# A nanobody against transcriptional coactivator p15

## The starting design

The starting design is a nanobody that sits against the strands of bacterial transcriptional coactivator p15. All structures and effects here come from structure prediction, and none rests on a binding measurement.

Target sequence: MSVIGEVQKNNTEKFVVEAKEYKGKNFVDVRIYYLDKESNDWKPTKKGITLTKYTYEPLLKLITEAYQKIQ

Starting nanobody: QVQLVESGGGLVQAGGSLRLSCAASGFTISGRYMHWYRQAPGKEREWVAAINGSGGYTHYADSVKGRFTISRDNAKNTVYLQMNSLKPEDTAVYYCNVGIPKSDGSLRNYWGQGTQVTVSA

Predicted complex (target, then binder):
Amino acid sequence: MSVIGEVQKNNTEKFVVEAKEYKGKNFVDVRIYYLDKESNDWKPTKKGITLTKYTYEPLLKLITEAYQKIQ
Amino acid sequence: QVQLVESGGGLVQAGGSLRLSCAASGFTISGRYMHWYRQAPGKEREWVAAINGSGGYTHYADSVKGRFTISRDNAKNTVYLQMNSLKPEDTAVYYCNVGIPKSDGSLRNYWGQGTQVTVSA
């Protein structure tokens, strides 16, 4: 498991991107983390997606295209 | 063991500039996402800027975009915040921050002691 990076969404939420392995399969996890004020730690939420070698490139192309339409 | 030490704060007139430094020890910043936050008196700590560890991607809060620049020097294990065109509303204690993964999937926040920035009108 390796945290690649983070994108701050607002003061209490951020996107965390991880390279993960589960049962011999590698995937990218993109997930919303929230700031837990009690522990002062960032904790994962259920809001996330996983990308594999089959889904990464098509999804990136679609995200890029969608972003271009809102410019 | 993990330690972040901020420096470079001070008193400056509006329109002026300051450069903050965050020296890290107990871990290497290489490959790590690093952040600056700030907290004005009586207000919640707010995120200011971030820099990724792998490609020089930077991201800024709207209130500082175009005026502040985050950078890093991995050889010195140090992160910087160049603050230009400072305004009185930038007055705050500025904190360096890193989240380090725990075994339960959360990120443990580590904070520096902070460095005071005061911008006079």
């Amino acid at each position: 498991m390796s945290v690649i990076g983070e994108v701050q969404k607002n003061n209490t939420e951020k996107f965390v991107v991880e390279a993960k392995e589960y049962k011999g399969k590698n995937f990218v996890d993109v997930r919303i983390y929230y700031l837990d004020k009690e522990s002062n730690d960032w904790k994962p939420t259920k809001k996330g997606i996983t990308l594999t070698k089959y889904t990464y490139e098509p999804l990136l192309k679609l995200i890029t295209e969608a972003y271009q339409k809102i410019q | 063991q993990v330690q972040l030490v901020e420096s470079g704060g001070g008193l400056v007139q509006a329109g002026g500039s300051l450069r903050l430094s965050c020296a890290a020890s107990g871990f290497t910043i290489s490959g790590r996402y690093m952040h600056w936050y700030r907290q004005a008196p009586g207000k919640e700590r707010e995120w200011v800027a971030a820099i990724n560890g792998s490609g020089g991607y930077t991201h800024y809060a709207d209130s500082v975009k175009g005026r502040f620049t985050i950078s890093r020097d991995n050889a010195k294990n140090t992160v910087y915040l160049q603050m230009n065109s400072l305004k009185p509303e930038d007055t705050a204690v500025y904190y360096c921050n890193v989240g380090i993964p725990k075994s339960d999937g959360s990120l443990r926040n580590y904070w520096g002691q902070g460095t005071q920035v005061t911008v006079s009108a």

Residues are numbered sequentially along each chain, without an antibody numbering scheme. In the binder's CDR1, Y33 lies against target G5 and E6 and hydrogen-bonds to the E6 backbone, while H35 also bonds to E6. Framework W47 rests on target Q8.

In CDR3, K102 and R108 form salt bridges with target D41, S106 touches target K43, and N109 meets target N40 and W42. Binder L107 nestles against target Y33 and W42, pairing backbones with W42, and the binder's G105 backbone bonds to target Y33. Both chains have a Y33, and mutations always refer to the binder.

## CDR1 and CDR2 along the target's first strand

Round 1 introduces G53K in CDR2, and predicted binding is stronger. The glycine has no consistent contact, whereas the lysine hydrogen-bonds to the backbone of target V3. This new attachment apparently outweighs the loss of the bond from binder Y33 to the target E6 backbone. G53K is carried forward.

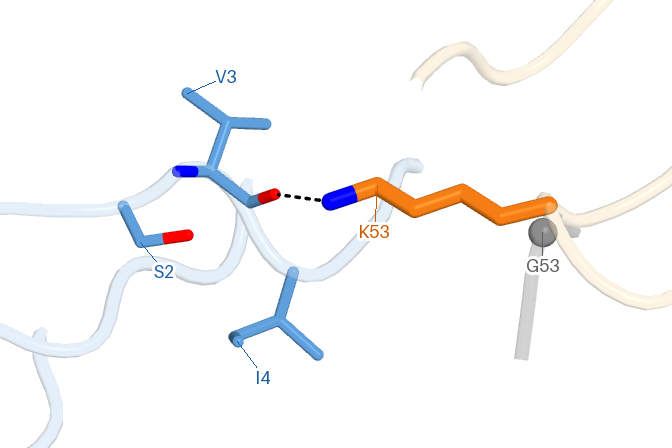
G53K beside target S2, V3 and I4, with the old side chain in gray, the new one in orange and target residues in blue. The close-ups each come from a single predicted structure, whose polar contacts are dashed; the text follows the consensus of the predictions, so the two can differ.

Round 2 combines Y33K with K53F, and predicted affinity decreases sharply. The variant cannot be placed reliably on the target. It replaces both the ring lying on target G5 and E6 and the lysine bonded to target V3, so neither mutation can be blamed alone.

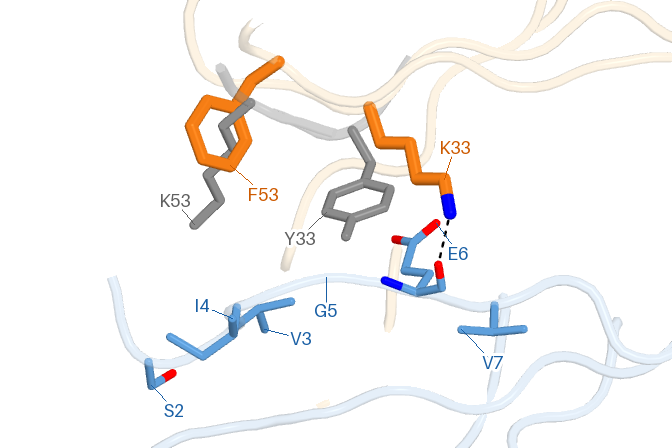
Y33K and K53F with target residues S2 through V7.

In round 3, Y33L together with N109K is strongly disfavored by the calculation, which again finds no dependable binding position. In the best design so far, binder N109 hydrogen-bonds to target W42 and the N40 backbone. Disturbing those bonds could be the cause, as could losing the tyrosine.

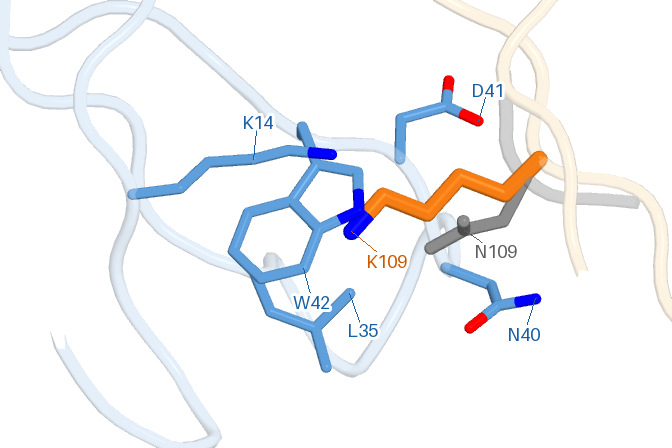
N109K, laid onto the earlier design's pose, with target K14, L35, N40, D41 and W42.

Round 4 tests Y33R alone, and it is predicted to impair binding severely, leaving the pose uncertain. Although target E6 is acidic, a long, positive side chain seems a poor fit for the tyrosine's place against G5 and E6. None of rounds 2 to 4 is kept.

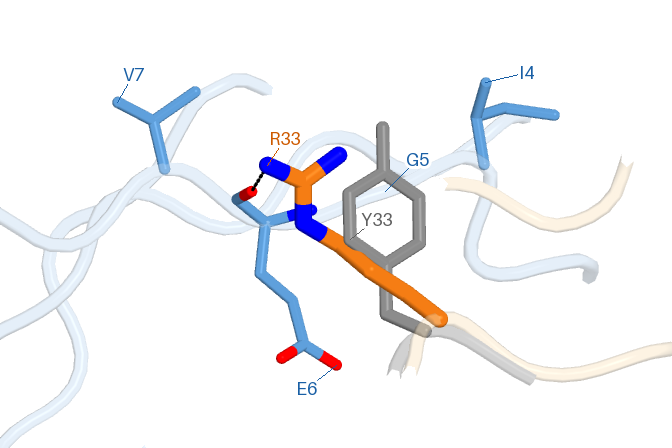
Y33R beside target I4, G5, E6 and V7.

## CDR3 around target Y33 and W42

With L107V in round 5, predicted binding is weaker. Valine still touches target Y33 and W42 and keeps the backbone pairing, but binder G105 loses its bond to target Y33. The shorter, β-branched side chain may seat the loop less well, and leucine stays.

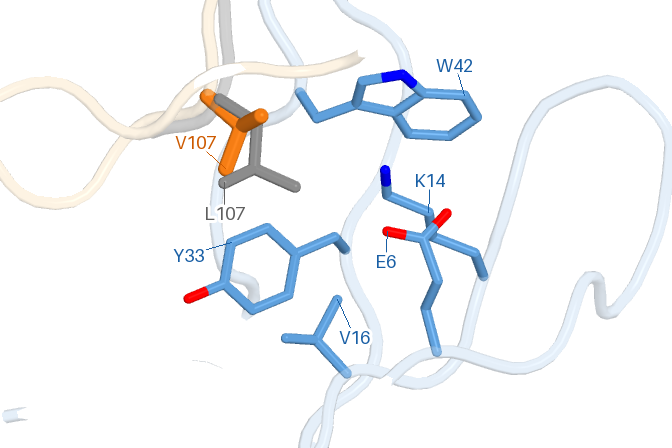
L107V among target E6, K14, V16, Y33 and W42.

Round 6, L107K, is predicted to weaken binding greatly and yields no trustworthy pose, so it is dropped. The aromatic surface of target Y33 and W42 probably suits a compact hydrophobic group better than a charged one.

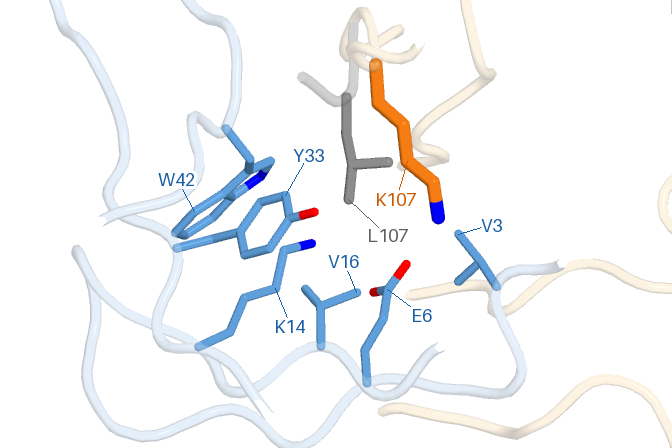
L107K, laid onto the earlier design's pose, with target V3, E6, K14, V16, Y33 and W42.

S106M in round 7 leaves predicted affinity essentially unchanged. Methionine keeps the serine's contact with target K43 and also reaches D41, but the extra contact brings no evident benefit. Serine is retained.

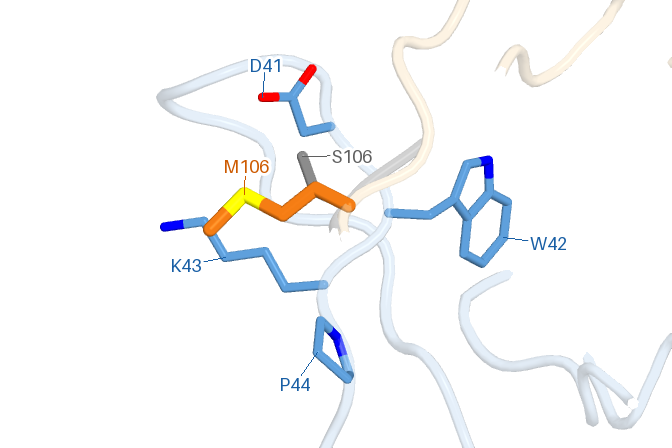
S106M beside target D41, W42, K43 and P44.

Round 8 makes P101K, and predicted affinity decreases. Proline only grazes target V3, while lysine forms a salt bridge with target E18 and a hydrogen bond to target Y33. The contacts do not explain the result, though proline may help hold the loop's shape. The mutation is discarded.

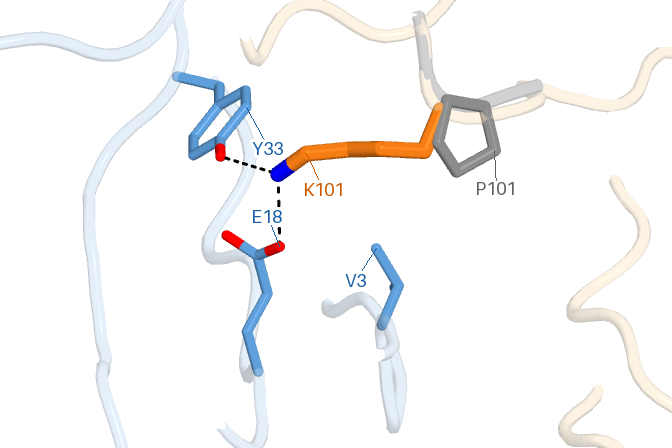
P101K with target V3, E18 and Y33.

## CDR1 and the end of CDR3

In round 9, Y33F makes no appreciable difference to predicted binding and is not adopted. Phenylalanine covers target G5 and E6 as tyrosine does, suggesting that the hydroxyl contributes little in this design.

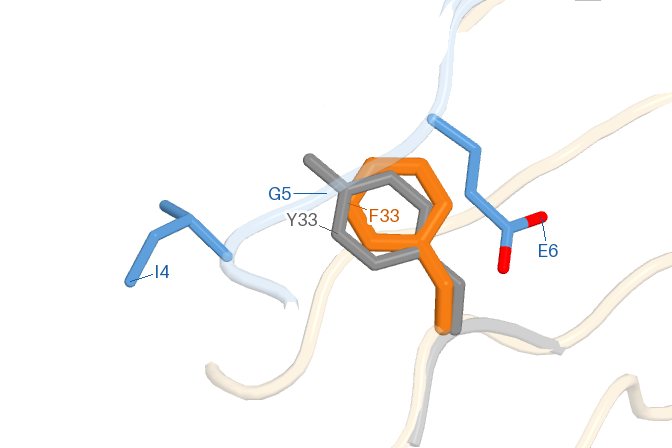
Y33F beside target I4, G5 and E6.

N109M, in round 10, is disfavored by the calculation. Methionine touches target W42 but loses the asparagine's hydrogen bonds to W42 and the N40 backbone. A new contact between binder K53 and target I4 apparently cannot compensate, so asparagine stays.

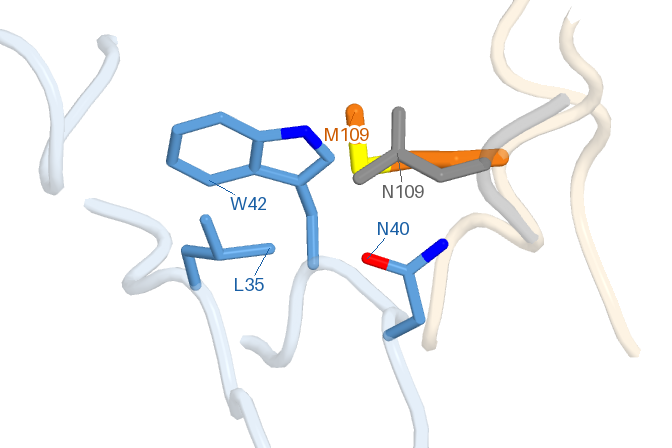
N109M with target L35, N40 and W42.

Round 11 pairs G31S with R108K, and predicted affinity increases. Neither residue at binder position 31 holds a contact with the target. K108 still lies against target D41, without the arginine's salt bridge. Binder N109 gains a backbone hydrogen bond to D41 while losing some contact with target N40, and binder P101 settles onto target V3. This suggests a small rearrangement of CDR3, although the credit cannot be divided between the mutations. Both are carried forward.

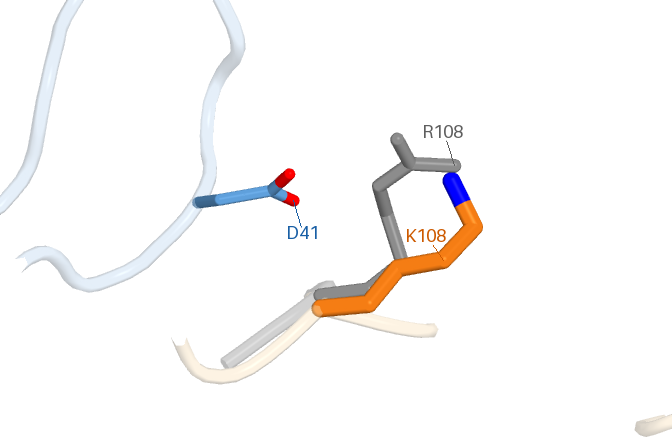
R108K beside target D41.

Round 12 combines Y33N with the reversion K108R, and predicted binding is about level with the best design so far. Asparagine keeps contact with target G5 and E6 and hydrogen-bonds to E6, while arginine restores the salt bridge with target D41. Binder H35, K53 and H59 gain contacts with target E6, S2 and V7, respectively, but the P101 and N109 gains of round 11 disappear. Opposing effects may cancel, and neither mutation is kept.

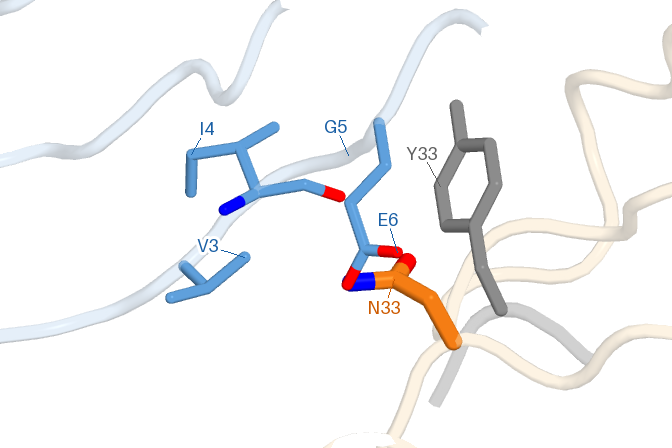
Y33N beside target V3, I4, G5 and E6.

## The contacts with target W42 and E6

Round 13 tries N109M on the design carrying S31 and K108, and predicted binding is much weaker. No reliable pose emerges. The asparagine being replaced now bonds to target D41 as well as N40 and W42, which may be why the mutation costs more than in round 10.

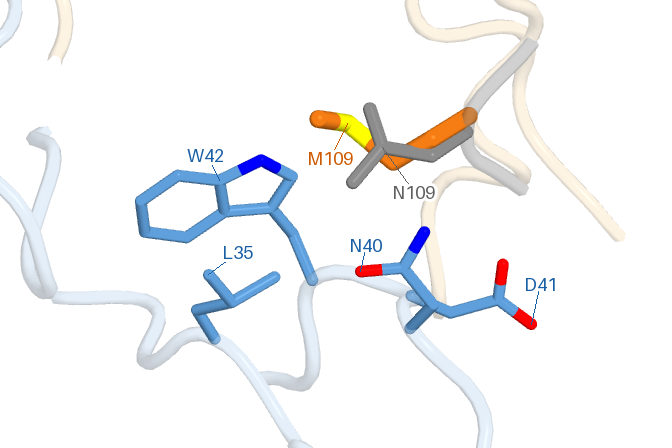
N109M with target L35, N40, D41 and W42.

In round 14, N109I is predicted to impair binding heavily. Isoleucine touches target N40, D41 and W42 but makes none of the asparagine's hydrogen bonds, and binder K108 loses contact with D41. Hydrophobic contact seems unable to replace the polar network, so N109 remains.

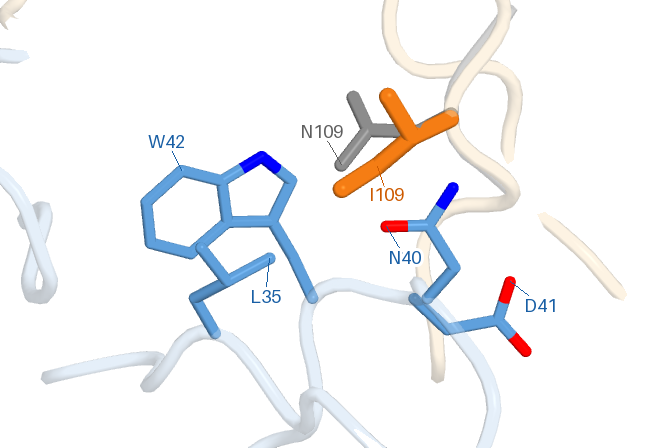
N109I with target L35, N40, D41 and W42.

Round 15 brings in L107N, and predicted affinity decreases steeply, with no dependable placement of the binder. Asparagine is close to leucine in size, so its polarity is the likely problem against target Y33 and W42. Leucine is retained.

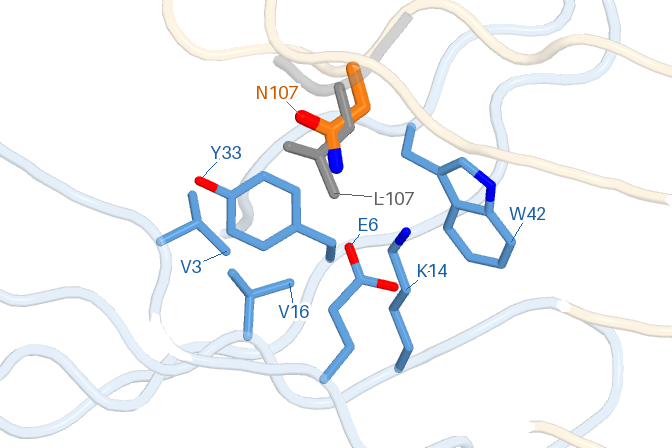
L107N among target V3, E6, K14, V16, Y33 and W42.

Y33T, in round 16, is predicted to strengthen binding. Threonine touches target E6 but no longer G5, and binder P101 loses contact with target V3. In CDR2, N52 gains a hydrogen bond to the target E6 backbone, while H59 meets target V7 and bonds to the Q8 backbone. The smaller side chain may let CDR2 approach the strand more closely. Y33T is kept.

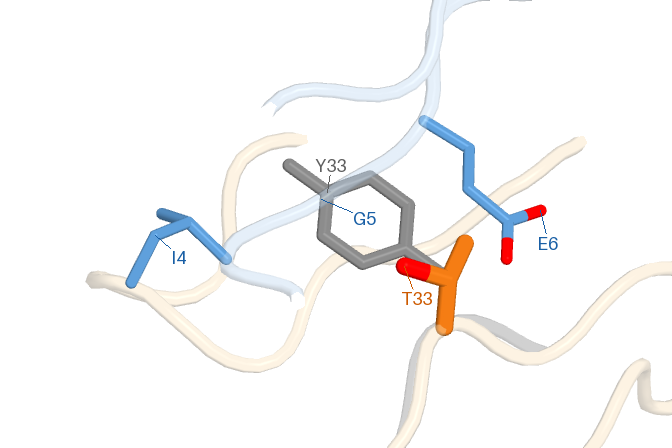
Y33T beside target I4, G5 and E6.

## The final design

The best design overall carries G31S, Y33T, G53K and R108K. Its predicted binding is far stronger than that of the starting design, and its interface is modelled with confidence.

Final nanobody: QVQLVESGGGLVQAGGSLRLSCAASGFTISSRTMHWYRQAPGKEREWVAAINKSGGYTHYADSVKGRFTISRDNAKNTVYLQMNSLKPEDTAVYYCNVGIPKSDGSLKNYWGQGTQVTVSA

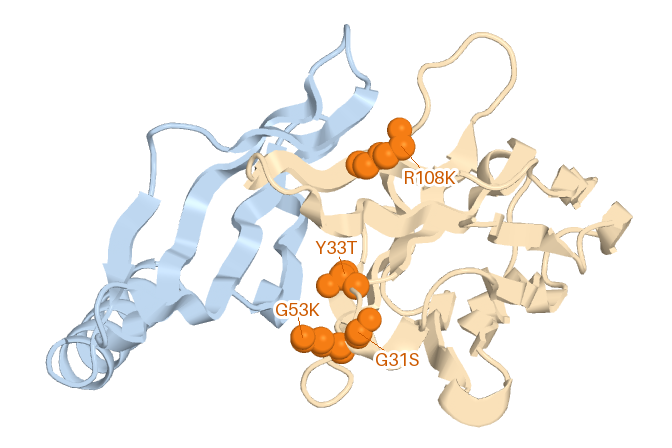
The final complex, with the target in pale blue, the binder in pale orange and side chains that differ from the start as orange spheres.

## What this target wants from a binder

Along target V3 to Q8, the predictions favor polar side chains that reach the strand's backbone, as binder K53, N52 and H59 do, with H35 bonding to target E6. At binder position 33 they favor a small threonine, tolerate tyrosine or phenylalanine, and disfavor arginine.

Around target Y33 and N40 to W42, the predictions favor hydrophobic leucine at binder position 107 and hydrogen-bonding asparagine at 109. Binder K102 and K108 face target D41, although a salt bridge from position 108 appears dispensable and its lysine is favored only as tested alongside S31.

The calculations argue against shorter, polar or charged replacements for binder L107, hydrophobic replacements for N109, and lysine in place of P101. Extra contacts alone, as with S106M and P101K, do not ensure stronger predicted binding.